The starting design is an antibody Fv bound, in the model, to a KTSC domain-containing protein from Pseudomonadota, possibly one domain of a longer chain. All structures and binding outcomes described here are calculated, and none is measured.

Target: MKRRRVDSTNITSIGYDERTKILEIEFNSGSTYQYNNVPVSEYIKLINADSVGKHFHQNIKNNYGFKKL

Starting design: VH: EVHLVESGGALVKPGGSLKLSCAASGFTFSSSQMSWVRQTPDKRLEWVATIYGKGLSTYYPDSVKGQFTISRDNAKNTLYLQMSSLKSEDTAMYYCSIGDNYGMEYWGQGTSVTVSS VL: DVLMTQTPLSLPVSLGDQASISCKSSQSVGNDPFNSDLEWYLQKPGQSPKLLVYKISDRLSGVPDRFSGSGSGTDFTLKISRVEAEDLGTYYCFQSAYQPHAFGGGTKLEIK

Co-folded model of the target and the binder:
């Protein structure tokens, strides 16, 4: 999945596949997670947030299923 | 105050089916991740299913995949576990739990399932 | 699958002793400082499990500070600095970083 780098203390890059609804996040630790069944509207909010890290923790981290790669 | 109450545990014969319920109150049910965890007679704990509040993704270990189905009814604040093709190794105490910012902070009292001839 | 191995299986103590419980994972689960999904649970006789520690080392509200979680990577420890009678029971570690999620086999803390 293609990812873009973001300006965050915790997150290195974010990718999204609208076809599969998978949100992929690379953390500064080097670990990569895929979040499942994430609507495109949630991805748009995340990438446009004032703080990407804060938005992720508040709205995504505990609310969507995931797989650690 | 968060309350979880499991029900539906019974004695069933091998190959039988059973549907467990977990009635929930005291929190925002529709956004919570919820799980079923079982404890076998040897006291081992086994995670058996999770359903997420958004996107409604479901997850199972291979040991019960295709055998168990987790579901939720947000209007009734109730979590379910549909079990089919039950085997003696499915004998356990079944707990429901809420996963939130702190892991599985709240657990019910459990409901007992016995699979025996 | 991630295997969670707890040692010892049984830990006899006198009240007031220090206790240390080890949990080892077959692959790294605690390297993410923001997504560490390693937890410790206590089950007292006749009760449901109760969460004590999440994110490796964070105590749930109301958990005494004599409980201390630590570790990283594949090696994790729960320490009790001074065991009290209310601490007796079975301790389980739990990982939710990888599916399937997995508990350790348990460590029974009991009086000598």

HC and LC mark the binder's heavy and light chains, each numbered sequentially, and unprefixed residues belong to the target. In CDR-H2, HC Tyr52 lies along Asn63 to Phe66, HC Lys54 makes a backbone hydrogen bond with Asn63, and HC Gly55, Ser57 and Tyr59 hydrogen-bond to the Asn36–Asn37 pair. HC Asn101 bonds to Asn62. In CDR-L1, LC Asp32 engages Ser29, Ser31, Tyr33 and Lys68, LC Phe34 rests on Asn10 and His57, and LC Asn35 meets Tyr33. LC Tyr98 lies against Lys68. Each variant is made from, and compared with, the best design so far, called the reference.

HC G99Y, in CDR-H3, is predicted to bind better. The glycine has no consistent target contact, and the tyrosine only grazes Asn62. Elsewhere, HC Lys54 gains a salt bridge with Glu42, LC Gln99 reaches Phe66, and LC Asn35 leaves Tyr33. The benefit may therefore be indirect, with the larger residue steadying the loop. This variant becomes the reference.

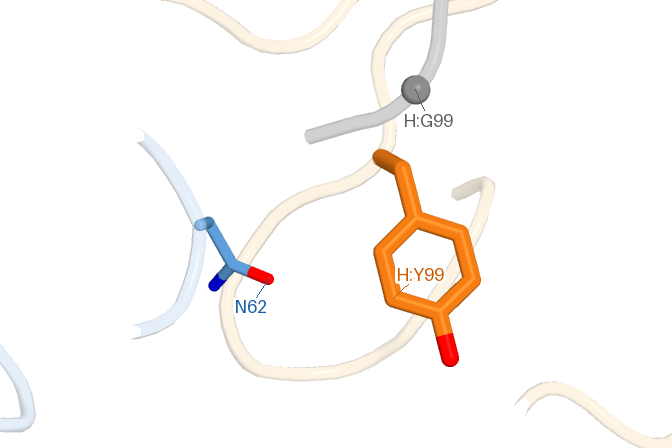
HC G99Y near Asn62, with the old side chain gray, the new one orange and target residues blue. Here and below, any dashes link polar atoms that lie close in one sampled model; a bond that most other predictions lack is treated as absent in the text.

With LC N35V, in CDR-L1, the modelled interaction gets stronger. The asparagine now lies against Lys61, whereas valine settles among Phe27, Tyr33 and Phe56. These rings, from two strands and a helix, form a hydrophobic patch that plausibly suits a compact nonpolar side chain better than an amide. The change is kept.

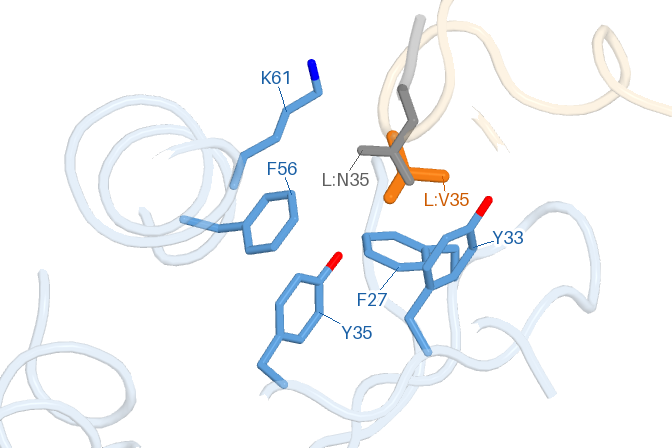
LC N35V with Phe27, Tyr33, Tyr35, Phe56 and Lys61.

Combining LC F34L in CDR-L1 with LC Y98H in CDR-L3 sends computed binding up. Leucine keeps the phenylalanine's packing against Asn10, Ile11, Phe27, Gly53, Phe56 and His57, though the backbone hydrogen bond to His57 goes. The histidine lies on Lys68 as the tyrosine did. LC Lys55 newly contacts and hydrogen-bonds to His57, and HC Gln33 bonds to the Asn62 backbone. Smaller side chains may let the Fv seat more closely, but this variant cannot apportion the credit. Both changes carry forward.

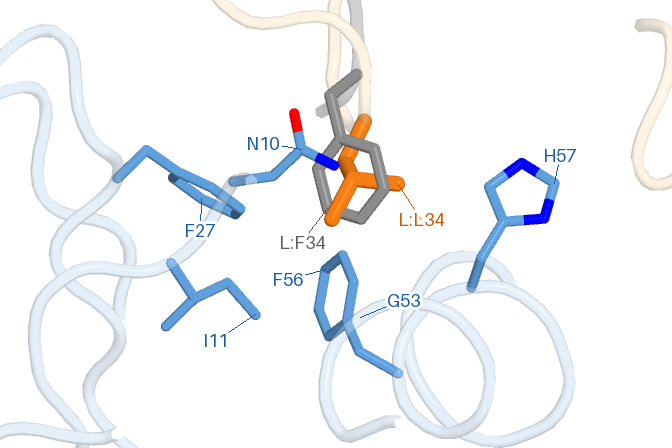
LC F34L with Asn10, Ile11, Phe27, Gly53, Phe56 and His57.

HC Y52T, in CDR-H2, is far inferior by the score. The tyrosine spans Asn62 to Phe66, where the target passes from helix through loop to strand. With threonine, the complex cannot be placed reliably, probably because so short a side chain cannot cover this stretch. The reference stands.

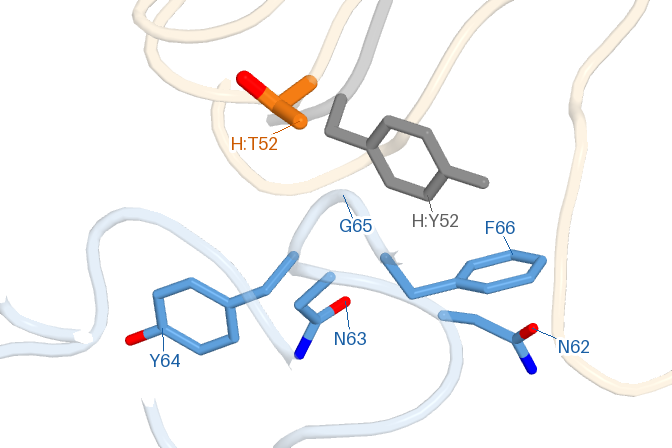
HC Y52T, superimposed on the reference pose, with Asn62 to Phe66.

Computed binding goes down with LC P33G, in CDR-L1, and proline stays. Both residues merely brush Asn10, so the contacts offer no explanation. Proline restricts the backbone and glycine frees it, which may loosen the loop presenting LC Leu34 and Val35.

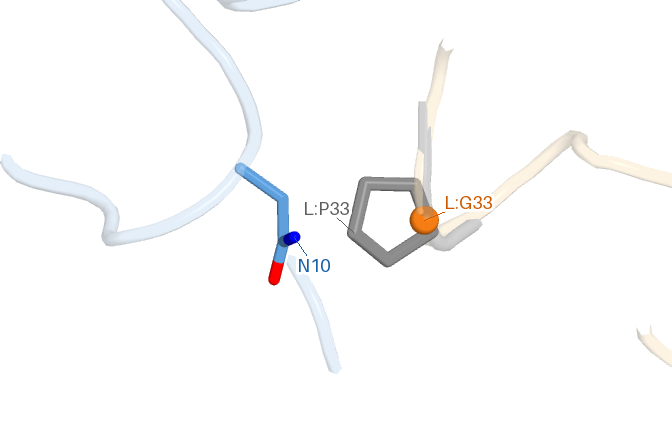
LC P33G beside Asn10.

HC Y52F is predicted to bind far worse and is discarded. Phenylalanine covers the same Asn62 to Phe66 stretch, but its surroundings shift. HC Gln33 moves from the backbone of Asn62 to its side chain, and HC Gly53 gains a backbone bond to that residue. HC Gly55 loses its bond to Asn37, and HC Tyr99 leaves Asn62. The tyrosine hydroxyl shows no target hydrogen bond of its own, so it may instead help position the loop.

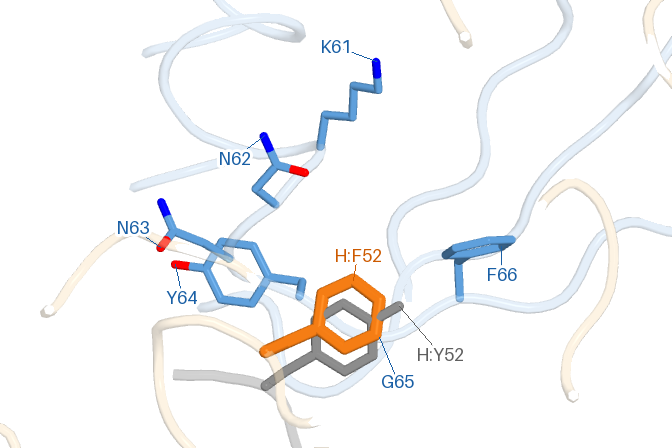
HC Y52F with Lys61 to Phe66.

LC V29L, in CDR-L1, is superior by the score and becomes the reference. Valine makes no lasting contact, while the longer leucine just reaches Tyr33 and Lys68. The LC Leu34 backbone gains a hydrogen bond to Lys61, and HC Tyr52 loses touch with Phe66. With so little direct contact, a better-seated CDR-L1 is a plausible cause.

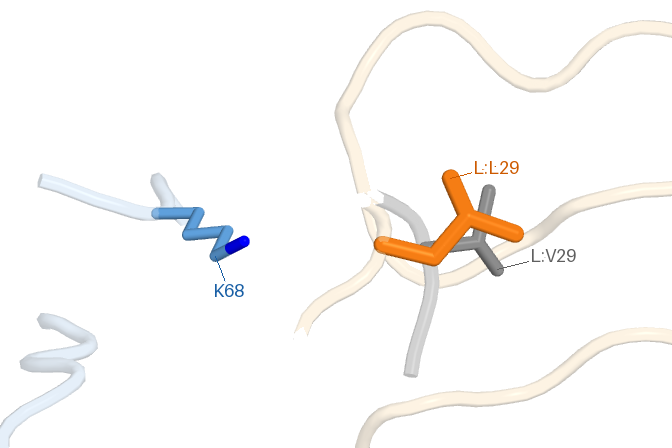
LC V29L near Lys68.

When HC Y52F is made in this new reference, the modelled interaction gets much weaker. The ring regains Phe66, and HC Gln33 and Gly53 form new bonds to Asn62. However, HC Tyr99 and Asp100 lose their hold on Asn62, and the bond from HC Gly55 to Asn37 again disappears. Extra ring contact does not appear to replace the hydroxyl, so tyrosine is retained.

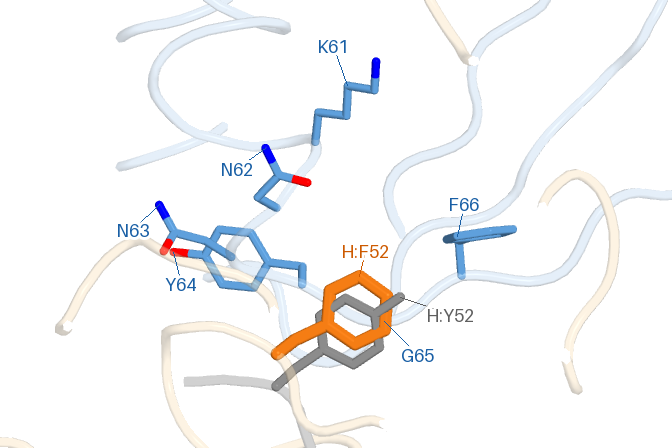
HC Y52F in the updated reference, with Lys61 to Phe66.

Pairing HC Y52F with HC K54I, both in CDR-H2, lowers computed binding sharply. Phenylalanine again extends to Phe66, and isoleucine preserves the lysine's backbone bond to Asn63 and its packing on Asn63 and Tyr64. HC Gly55 once more loses Asn37. Since Y52F alone causes a large predicted loss, the isoleucine's own effect is unclear. Neither change is kept.

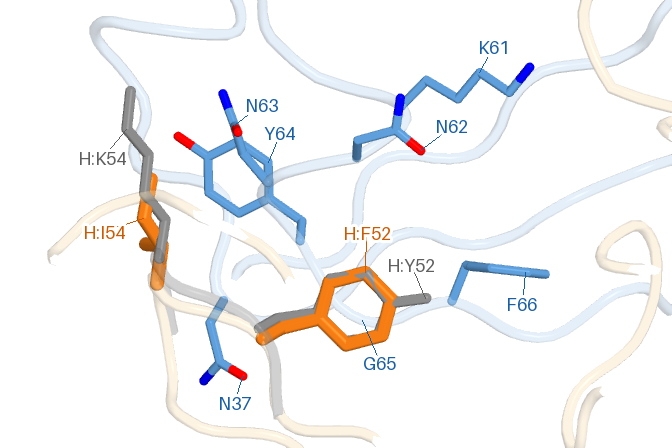
HC Y52F and K54I with Asn37 and Lys61 to Phe66.

HC G53Q, in CDR-H2, is predicted to bind much worse and is set aside. The glycine makes only glancing contact with Asn63, yet glutamine leaves the complex without a dependable pose. There may be no room for its side chain, or the turn may need backbone angles that favor glycine.

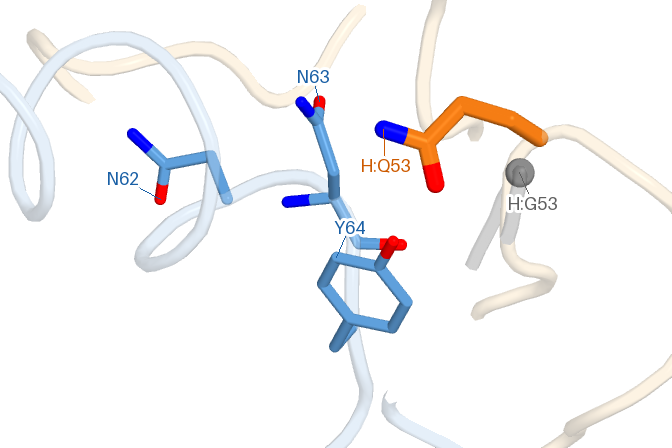
HC G53Q, superimposed on the reference pose, with Asn62, Asn63 and Tyr64.

Computed binding falls steeply with HC S57G, in the same loop. Serine lightly touches Asn36, Asn37 and Gly65, and glycine keeps none of these consistently. Such faint contacts hardly account for the size of the loss, so added flexibility in an already glycine-rich loop may contribute. Serine remains.

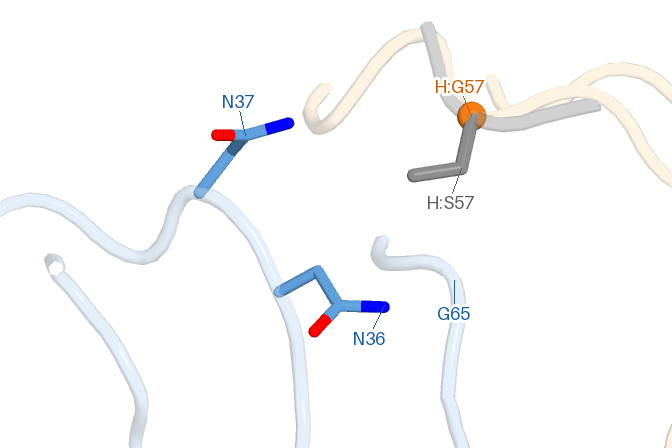
HC S57G with Asn36, Asn37 and Gly65.

LC V35L makes the modelled interaction far weaker. Leucine still meets Phe27, Tyr33 and Phe56 and also reaches Lys61. However, hydrogen bonds from LC Asp32 to Ser31 and from LC Leu34 to Lys61 vanish, as does the packing of LC Lys55 on His57. The extra bulk probably pushes neighboring residues out of place, suggesting that the site selects for size as well as hydrophobicity. Valine is kept.

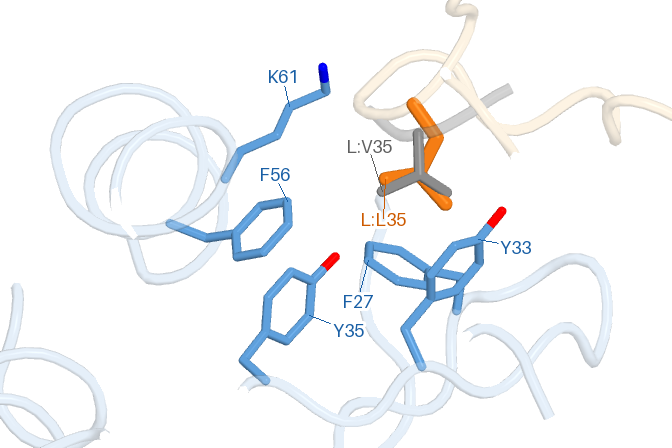
LC V35L with Phe27, Tyr33, Tyr35, Phe56 and Lys61.

The reversion LC L34F is inferior by the score. Phenylalanine holds most of the leucine's contacts but loses Ile11 and the backbone bond to Lys61. LC Asp32 comes to rest against Ser29, giving up Phe27 and its bonds to Ser31 and the Ser29 backbone. In this background, leucine seems to fit the pocket with less disturbance than a rigid ring, and it stays.

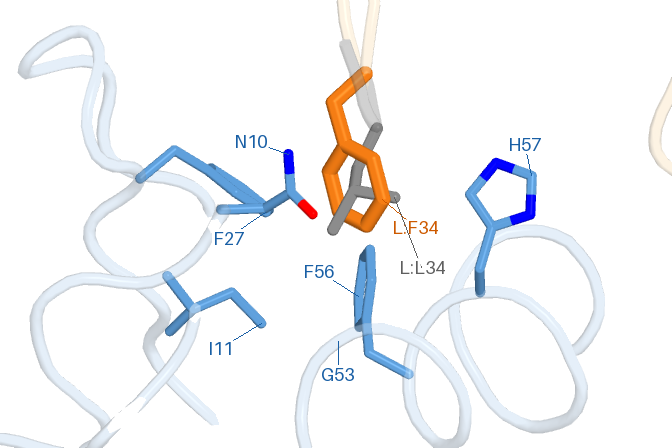
LC L34F with Asn10, Ile11, Phe27, Gly53, Phe56 and His57.

LC K55M, in CDR-L2, is predicted to bind far worse. Lysine lies against His57 and hydrogen-bonds to it, despite sitting near the like charge of Lys61. Methionine removes that repulsion but only skims His57, and LC His101 loses Phe66. The lysine's polar contact appears to outweigh its electrostatic cost, and the reference is unchanged.

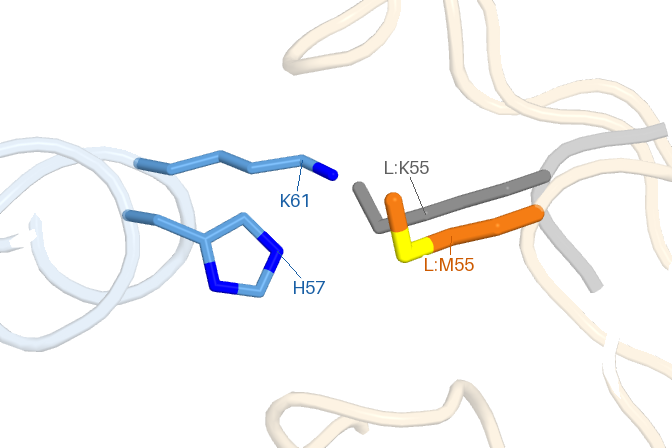
LC K55M with His57 and Lys61.

With HC Y52L, computed binding drops a long way, and the change is rejected. Tyrosine covers Asn62 to Gly65, whereas the leucine variant yields no trustworthy placement. Taken with threonine and phenylalanine, this suggests that hydrophobicity is insufficient and that both ring and hydroxyl matter.

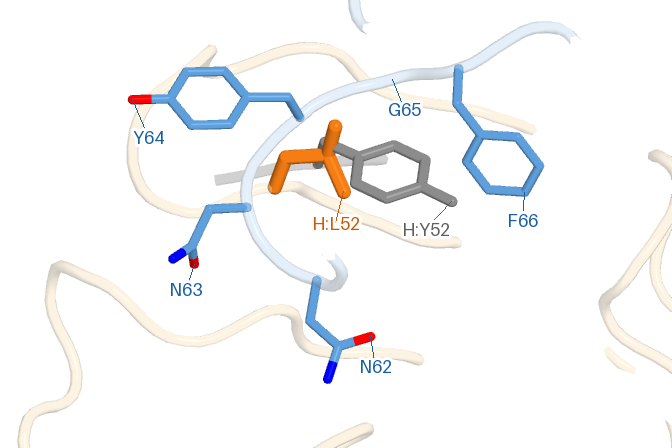
HC Y52L with Asn62 to Phe66.

HC K54I together with LC Q99E, in CDR-L3, gives a much weaker modelled interaction. Isoleucine still lies on Asn63 and Tyr64 but lacks the backbone bond to Asn63, and glutamate contacts Phe66 as glutamine did. HC Gly55 loses Asn37, and LC His101 loses Phe66. A branched residue could distort CDR-H2, and a negative charge could sit poorly against an aromatic ring, but the two effects cannot be separated. Neither change is adopted.

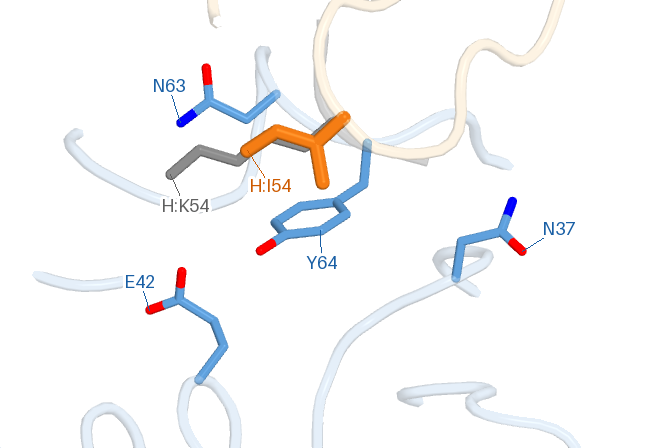
HC K54I with Asn37, Glu42, Asn63 and Tyr64.

The best design overall carries HC G99Y and LC V29L, F34L, N35V and Y98H. It is predicted to bind far better than the starting design, and its interface is modelled with confidence.

Final design: VH: EVHLVESGGALVKPGGSLKLSCAASGFTFSSSQMSWVRQTPDKRLEWVATIYGKGLSTYYPDSVKGQFTISRDNAKNTLYLQMSSLKSEDTAMYYCSIYDNYGMEYWGQGTSVTVSS VL: DVLMTQTPLSLPVSLGDQASISCKSSQSLGNDPLVSDLEWYLQKPGQSPKLLVYKISDRLSGVPDRFSGSGSGTDFTLKISRVEAEDLGTYYCFQSAHQPHAFGGGTKLEIK

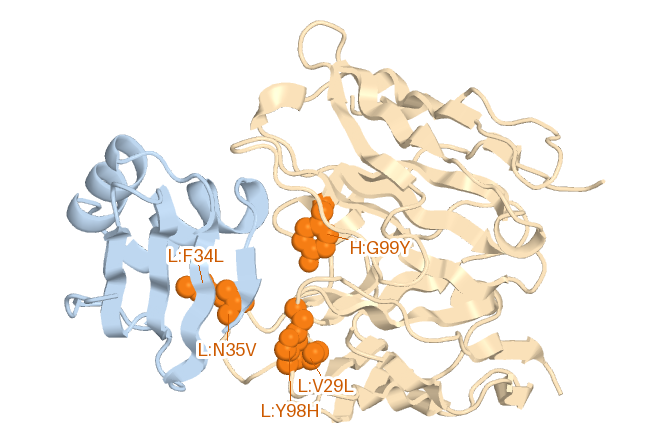
The final complex, with the target pale blue, the binder pale orange and side chains that differ from the start as orange spheres.

Against this target, the predictions favor a binder that covers two regions. The hydrophobic surface around Phe27, Tyr33 and Phe56 prefers closely sized aliphatic side chains, leucine at LC 34 and valine at LC 35, supported by LC Leu29 and Pro33. Polar contacts line its edge: LC Asp32 with Ser29 and Ser31, LC Asp37 with Lys61, and LC Lys55 with His57. The stretch from Asn62 to Phe66 favors tyrosine at HC 52, glycine at HC 53 and serine at HC 57, in a loop that keeps its backbone bonds to Asn63 and Asn37, with HC Tyr99 beside Asn62. The predictions argue against extra bulk at LC 34, LC 35 or HC 53, new glycines at LC 33 or HC 57, a nonpolar replacement for LC Lys55, and any of the substitutes tried for HC Tyr52, even phenylalanine.